A glycine lies midway along one of the target's strands, offering backbone to pair with and no side chain to get in the way. This target is a DUF4099 domain-containing protein from Alistipes, possibly just one domain of it, and the binder is a 74-residue miniprotein. Every structure here, like every effect on binding, is computed rather than measured.

Target sequence: MERFDESAIDWVAAAKRGISRRMLKEYGFLELLLEGGTTPVIPLTLTLADVTIKLDATLRLTEDCDKNVRFEVLGYGWEE

Starting binder: MKKFRYSITLSDEPSEKEAKEFKKSIEKYIKKDPKKYKKFEKLASKFEKKAGNNLDAVDLQLVYAVILQKVLKQ

In silico complex, binder last:
Amino acid sequence: MERFDESAIDWVAAAKRGISRRMLKEYGFLELLLEGGTTPVIPLTLTLADVTIKLDATLRLTEDCDKNVRFEVLGYGWEE
Amino acid sequence: MKKFRYSITLSDEPSEKEAKEFKKSIEKYIKKDPKKYKKFEKLASKFEKKAGNNLDAVDLQLVYAVILQKVLKQ
């Protein structure tokens, strides 16, 4: 059962940073995210102004007090 | 180094306060490795100057995360 309403997702904010519905469906993550799950670590390709950068991170959805659904980018550093 | 965990919410409501706080949390995490600390500060300063008003505060947090990733992988 879905915990988030797909129609409430801010796809504009996500797509601006390179996270698209098509990409998530191709990887099979959309259903996982809508159920409240967290993706595996994925290489996000981000386009910021005139620079393309890559970030290894996981994604999950969150809901704010206005019931907007937004992506959270979760990352971590190394332990050495 | 211990693991460092963070989250960045992708929204159209950028917060300069959150970006500054995220930068400081990274600095505290890496400050005991002077080479990594110096490299992070150099790259962050370079992006801050170059970006001007072209990046919002959410984008800036993502830049800091990428710089951290680059610094830690070396």

The binder's first strand pairs with the target's, its F4, Y6, I8 and L10 forming backbone hydrogen bonds to target G77, G75 (the glycine in question), V73 and F71, respectively. Its third helix lies against target L46, L48, I53 and L55, while binder D56 and D59 form salt bridges with target R17. Each variant is built on the best design so far, called the working design, and compared with it. Substitutions always refer to the binder.

The first variant, F4I/Y6H/L62V/V63L, is predicted to weaken binding greatly. Beforehand, binder F4 and Y6 pair with the target strand, and in the third helix L62 rests on target L46 while V63 grazes target L48 and I53. Afterwards the binder cannot be placed reliably, so there are no new contacts to explain the loss. The starting binder remains the working design.

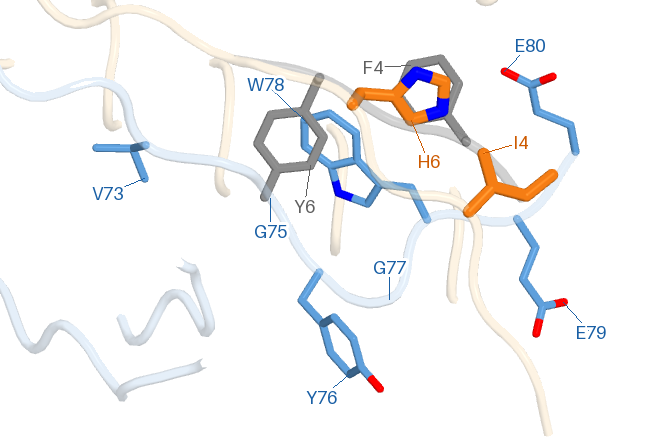
Y6H and F4I beside target G75 to G77, with old side chains gray, new ones orange and target residues blue. Here and below, any dashes link polar atoms that lie close in one sampled model; some don't hold up in repeat predictions, and the text doesn't count them.

With Y6F/V63L, the modelled interface improves. Binder F6 keeps the backbone bond to target G75 and extends its packing to target L55 and Y76, whereas binder L63 remains peripheral. Removing the hydroxyl plausibly lets the ring settle into a nonpolar space above the glycine, though the two changes are not tested separately. Both enter the working design.

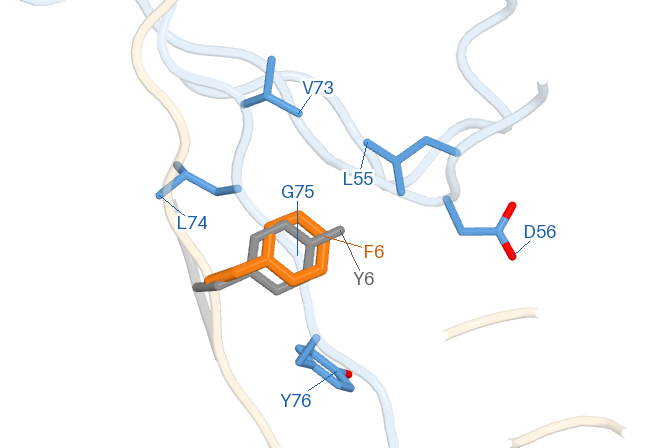
Y6F near target L55, G75 and Y76.

K2R/T9I/Y29F/V66A outperforms the working design in silico. At the start of the binder strand, R2 replaces a glancing contact with a backbone bond and a salt bridge to target E79. Further along, I9 lies against target E72 as well as R70. Binder F29, in the first helix, has little contact, and A66, in the third, still meets target I53 and L55. Longer strand pairing is a reasonable explanation, but the credit cannot be divided. All four substitutions are carried forward.

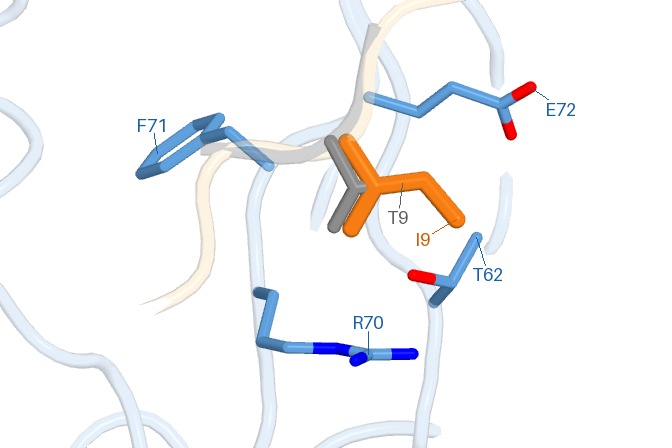
T9I beside target R70 and E72.

M1R/F4Y leaves the modelled interface essentially unchanged. The binder's first residue only brushes target E79 as either methionine or arginine, and Y4 makes the same backbone bond to target G77 as F4. A backbone contact has no obvious use for an extra hydroxyl. Neither change is kept.

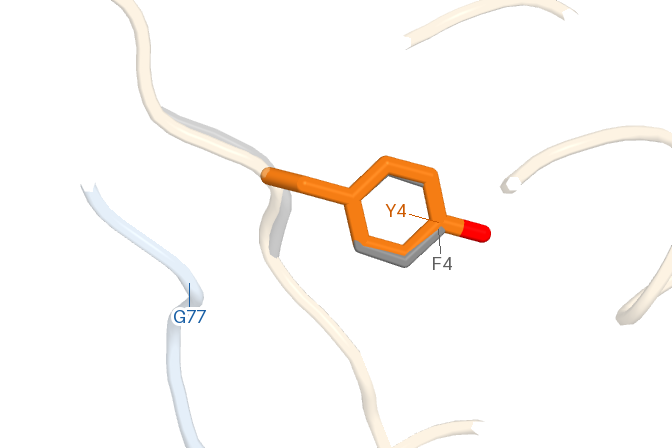
F4Y opposite target G77.

M1G/A66V is predicted to strengthen binding. Binder G1 stays at the fringe, as the methionine did. The restored V66 touches target I53 and L55, just as alanine does, and binder L62 regains target L46, although other packing is lost. Valine may fill this hydrophobic patch more fully, but the glycine could also contribute. This becomes the working design.

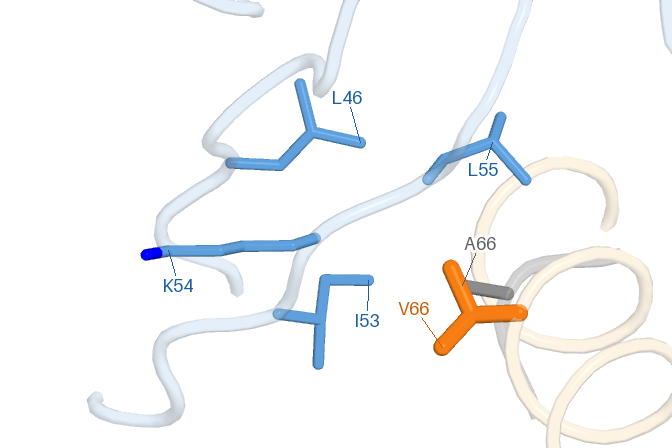
A66V against target I53 and L55.

Under F6H/S7R, the modelled interface deteriorates sharply, and the pair is discarded. Binder H6 retains target G75 but loses L55, L74 and Y76, suggesting that a smaller, more polar ring covers this surface poorly. Next along the strand, R7 trades serine's hydrogen bond to target E72 for a salt bridge, but also brings its charge near target R60.

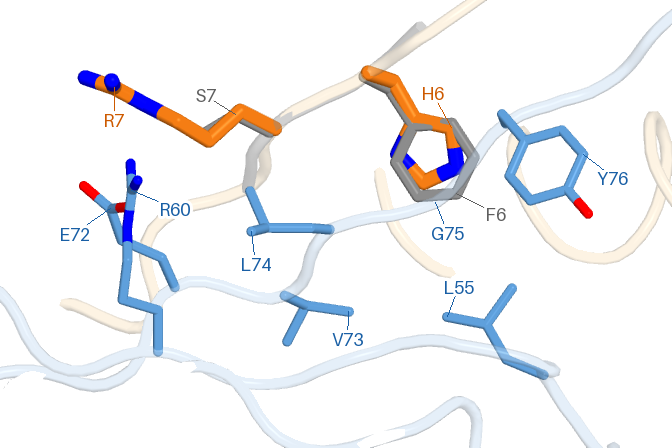
F6H and S7R among target L55, R60, E72 and G75.

F6M/L55I also underperforms badly in silico and is dropped. Binder M6 preserves the backbone bond to target G75 but none of the ring's packing, so hydrophobicity alone seems insufficient here. In the loop before the third helix, binder L55 sits against target L48 and A49, whereas isoleucine hardly reaches L48. Either loss could matter.

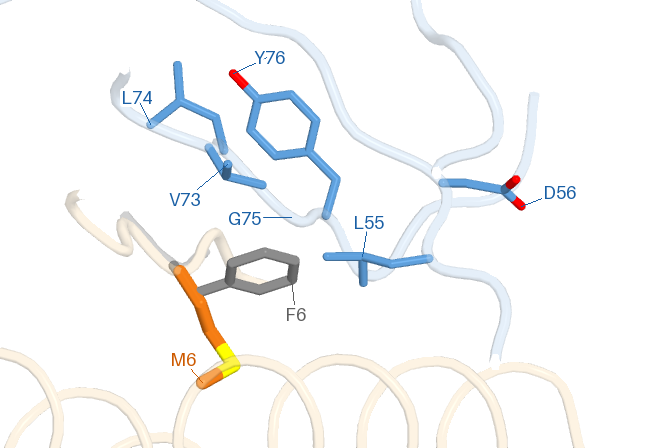
F6M near target L55, G75 and Y76.

For G1E/L72M, the prediction is weaker binding, so the working design stands. Near the end of the third helix, binder M72 covers target G77, W78 and E79, as leucine does. Binder E1 remains marginal, though it puts an acid near target E79. The contacts offer no clear explanation.

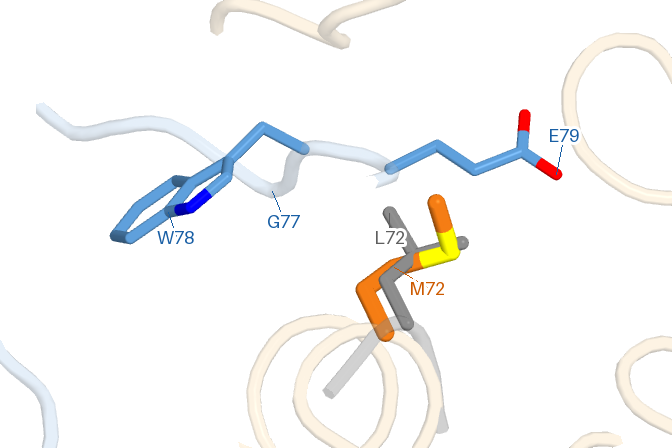
L72M beside target G77, W78 and E79.

K3Y/R5Y performs about as well as the working design in silico and is not adopted. On the binder strand, Y3 lies against target Y76 and W78, as lysine does, and Y5 makes firmer contact with Y76 than arginine. Binder F6 meanwhile loses target L74. Adding aromatic rings at these positions brings no evident net benefit.

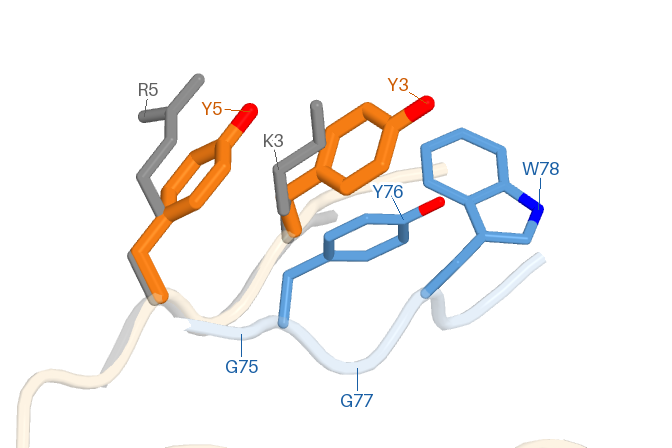
K3Y and R5Y near target Y76 and W78.

Predicted binding weakens considerably with I9L/Q69Y, which is set aside. On the strand, binder L9 keeps target R70 but loses E72. In the third helix, binder Q69 hydrogen-bonds to the backbone of target D56 and Y76, linking separate stretches of the target. Tyrosine still touches target L55 and bonds to D56, but gives up that backbone link, which probably suits an amide better. Binder R2 also loses its bonds to target E79.

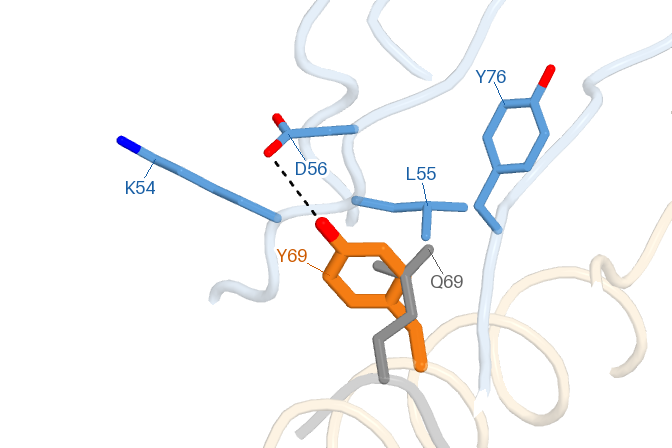
Q69Y near target L55, D56 and Y76.

S11H/D33Y/F47M/L63V makes the modelled interface deteriorate markedly, and none of it is kept. In the loop after the binder strand, H11 gains a backbone hydrogen bond to target R17 and packing on R70. Binder Y33 removes a negative charge near target E79, M47 in the second helix retains target V51, and V63 is as peripheral as leucine. These changes look harmless and do not explain the result, although binder R2 does lose its salt bridge to target E79.

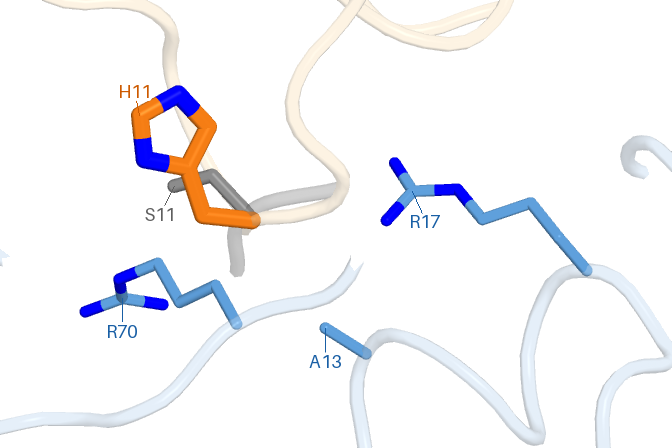
S11H near target A13, R17 and R70.

I8V/K50Q/L68F/Q69D falls far short of the working design in silico. Binder V8 keeps the strand bond to target V73, Q50 in the second helix loosens its contact with target V51, and F68 in the third, like leucine, only skims target G77. The clearest loss is at binder position 69, where aspartate makes no lasting contact. It is shorter than glutamine, cannot donate the same hydrogen bonds and may be repelled by target D56. The variant is dropped.

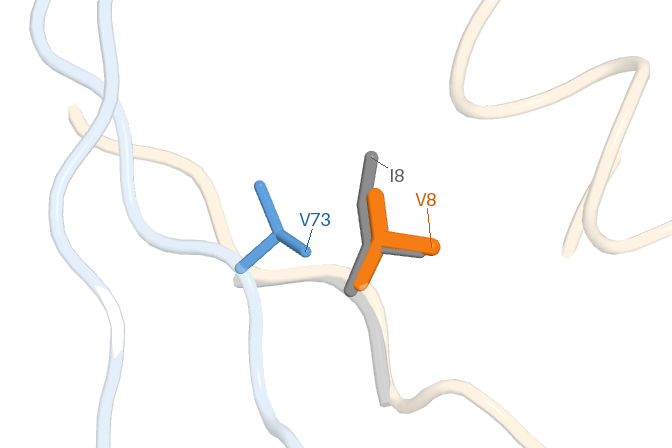
I8V opposite target V73.

S7K/L72F is predicted to weaken binding substantially and is not retained. Binder K7 forms a salt bridge with target E72 in place of serine's hydrogen bond, as arginine did earlier, and again the variant is no better for it. Binder F72 loses leucine's packing across target G77 to E79 and only grazes W78, perhaps because the rigid ring fits poorly.

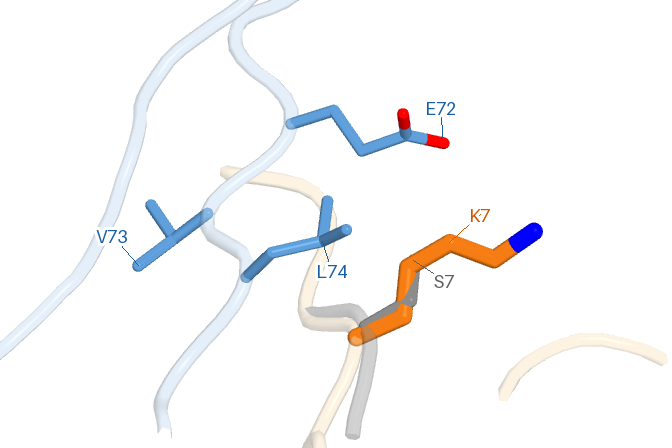
S7K beside target E72 and L74.

The modelled interface deteriorates severely with R5A/L63M/A65F/L68K, leaving the working design in place. Binder R5 on the strand and L63 and L68 on the third helix start with only faint contacts, while A65 sits against target L55. The variant yields no trustworthy bound structure. A bulky ring at position 65 might crowd the interface, but that is conjecture.

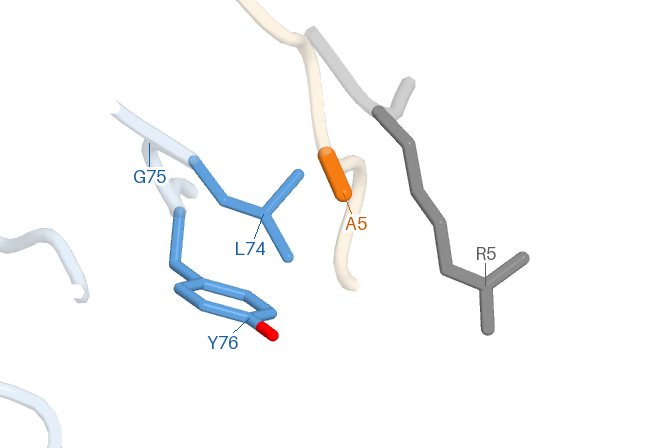
R5A near target L74, G75 and Y76.

R2Q/L72F underperforms in silico and is also left behind. Binder Q2 loses the backbone bond, packing and salt bridge that arginine makes with target E79. Binder F72 reaches target G77 and W78 this time, but still misses E79, and binder K36 loses its salt bridge there too. A looser hold on this glutamate is a likely cause.

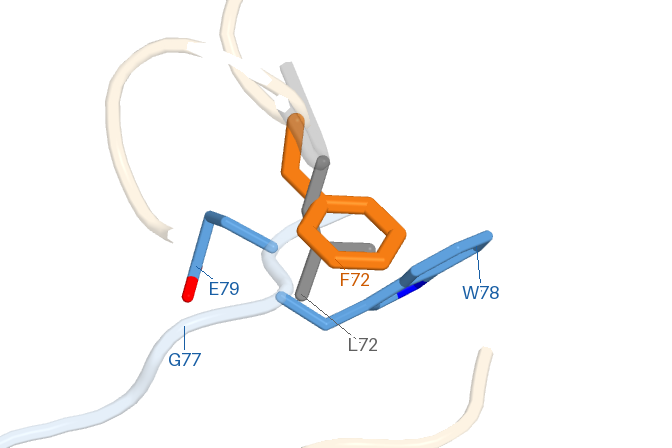
L72F beside target G77, W78 and E79.

With K3R/L72D, predicted binding is much weaker, and the working design is unchanged. Binder R3 gives up lysine's packing on target Y76 and W78. Binder D72 has no stable contact where leucine covered target G77 to E79, as might be expected of a short acid placed near a glutamate. The bonds from binder R2 to target E79 disappear as well.

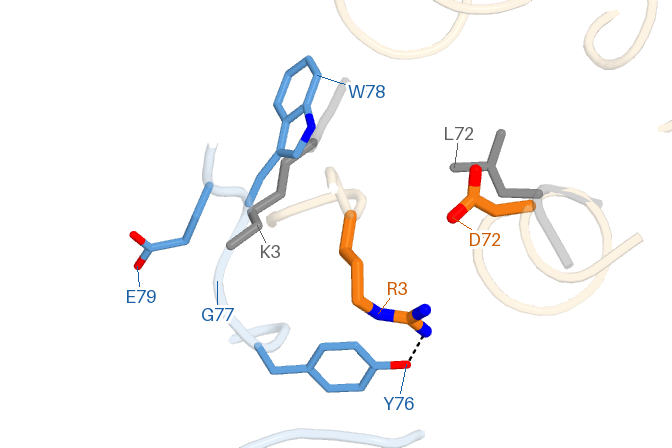
K3R and L72D near target Y76, W78 and E79.

I8L/L10E underperforms by a wide margin in silico and is rejected. Binder L8 maintains the backbone bond to target V73. Just past the strand, however, E10 loses both the backbone bond to target F71 and leucine's packing on F71 and V73, touching target A13 instead. A charged side chain probably cannot settle on that hydrophobic surface, loosening this end of the pairing.

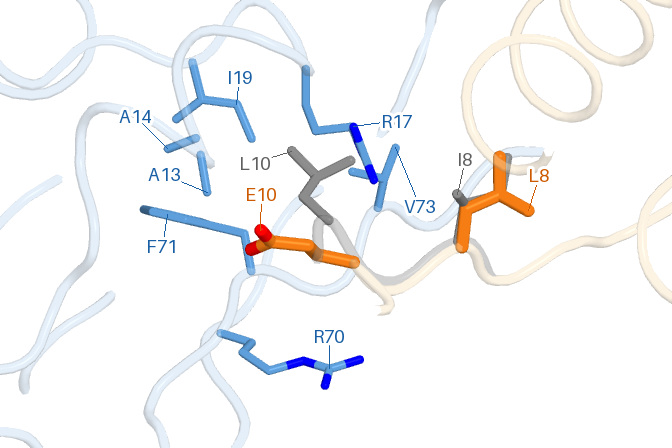
L10E and I8L near target A13, F71 and V73.

The best design overall is the one reached with M1G/A66V. It differs from the start by M1G/K2R/Y6F/T9I/Y29F/V63L, is predicted to bind far more strongly, and has a confidently modelled interface.

Final binder: GRKFRFSIILSDEPSEKEAKEFKKSIEKFIKKDPKKYKKFEKLASKFEKKAGNNLDAVDLQLLYAVILQKVLKQ

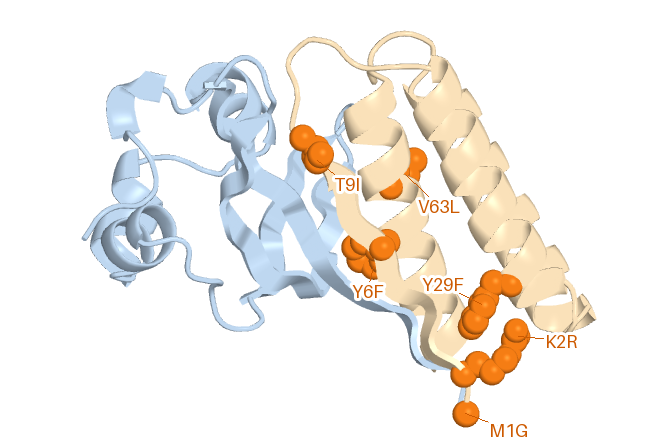
The whole final complex, with the target pale blue, the binder pale orange and side chains that differ from the start as orange spheres.

The predictions favor a binder strand paired with the target from F71 to E79, supported by a helix across the neighboring hydrophobic patch. Because substitutions always come in groups, each preference is an inference. Along that strand and its adjoining loop, the favored side chains are arginine at binder position 2 for target E79, phenylalanine at 6 over target G75, serine at 7 and isoleucine at 9 beside target E72, and leucine at 10 against target F71 and V73.

On the helix, the preferred design uses modest nonpolar side chains, with binder L62, A65 and V66 against target L46, I53 and L55, and binder L72 across target G77 to E79. Binder Q69 supplies an amide for the target's backbone. Binder D56 and D59 pair with target R17 throughout the improving designs, though neither is varied.

The models argue against histidine or methionine at binder position 6, long basic residues at 7, acids at 10, 69 or 72, and aromatic rings at 69 or 72. A new salt bridge is no assurance of better predicted binding when packing or backbone bonds are lost along with it.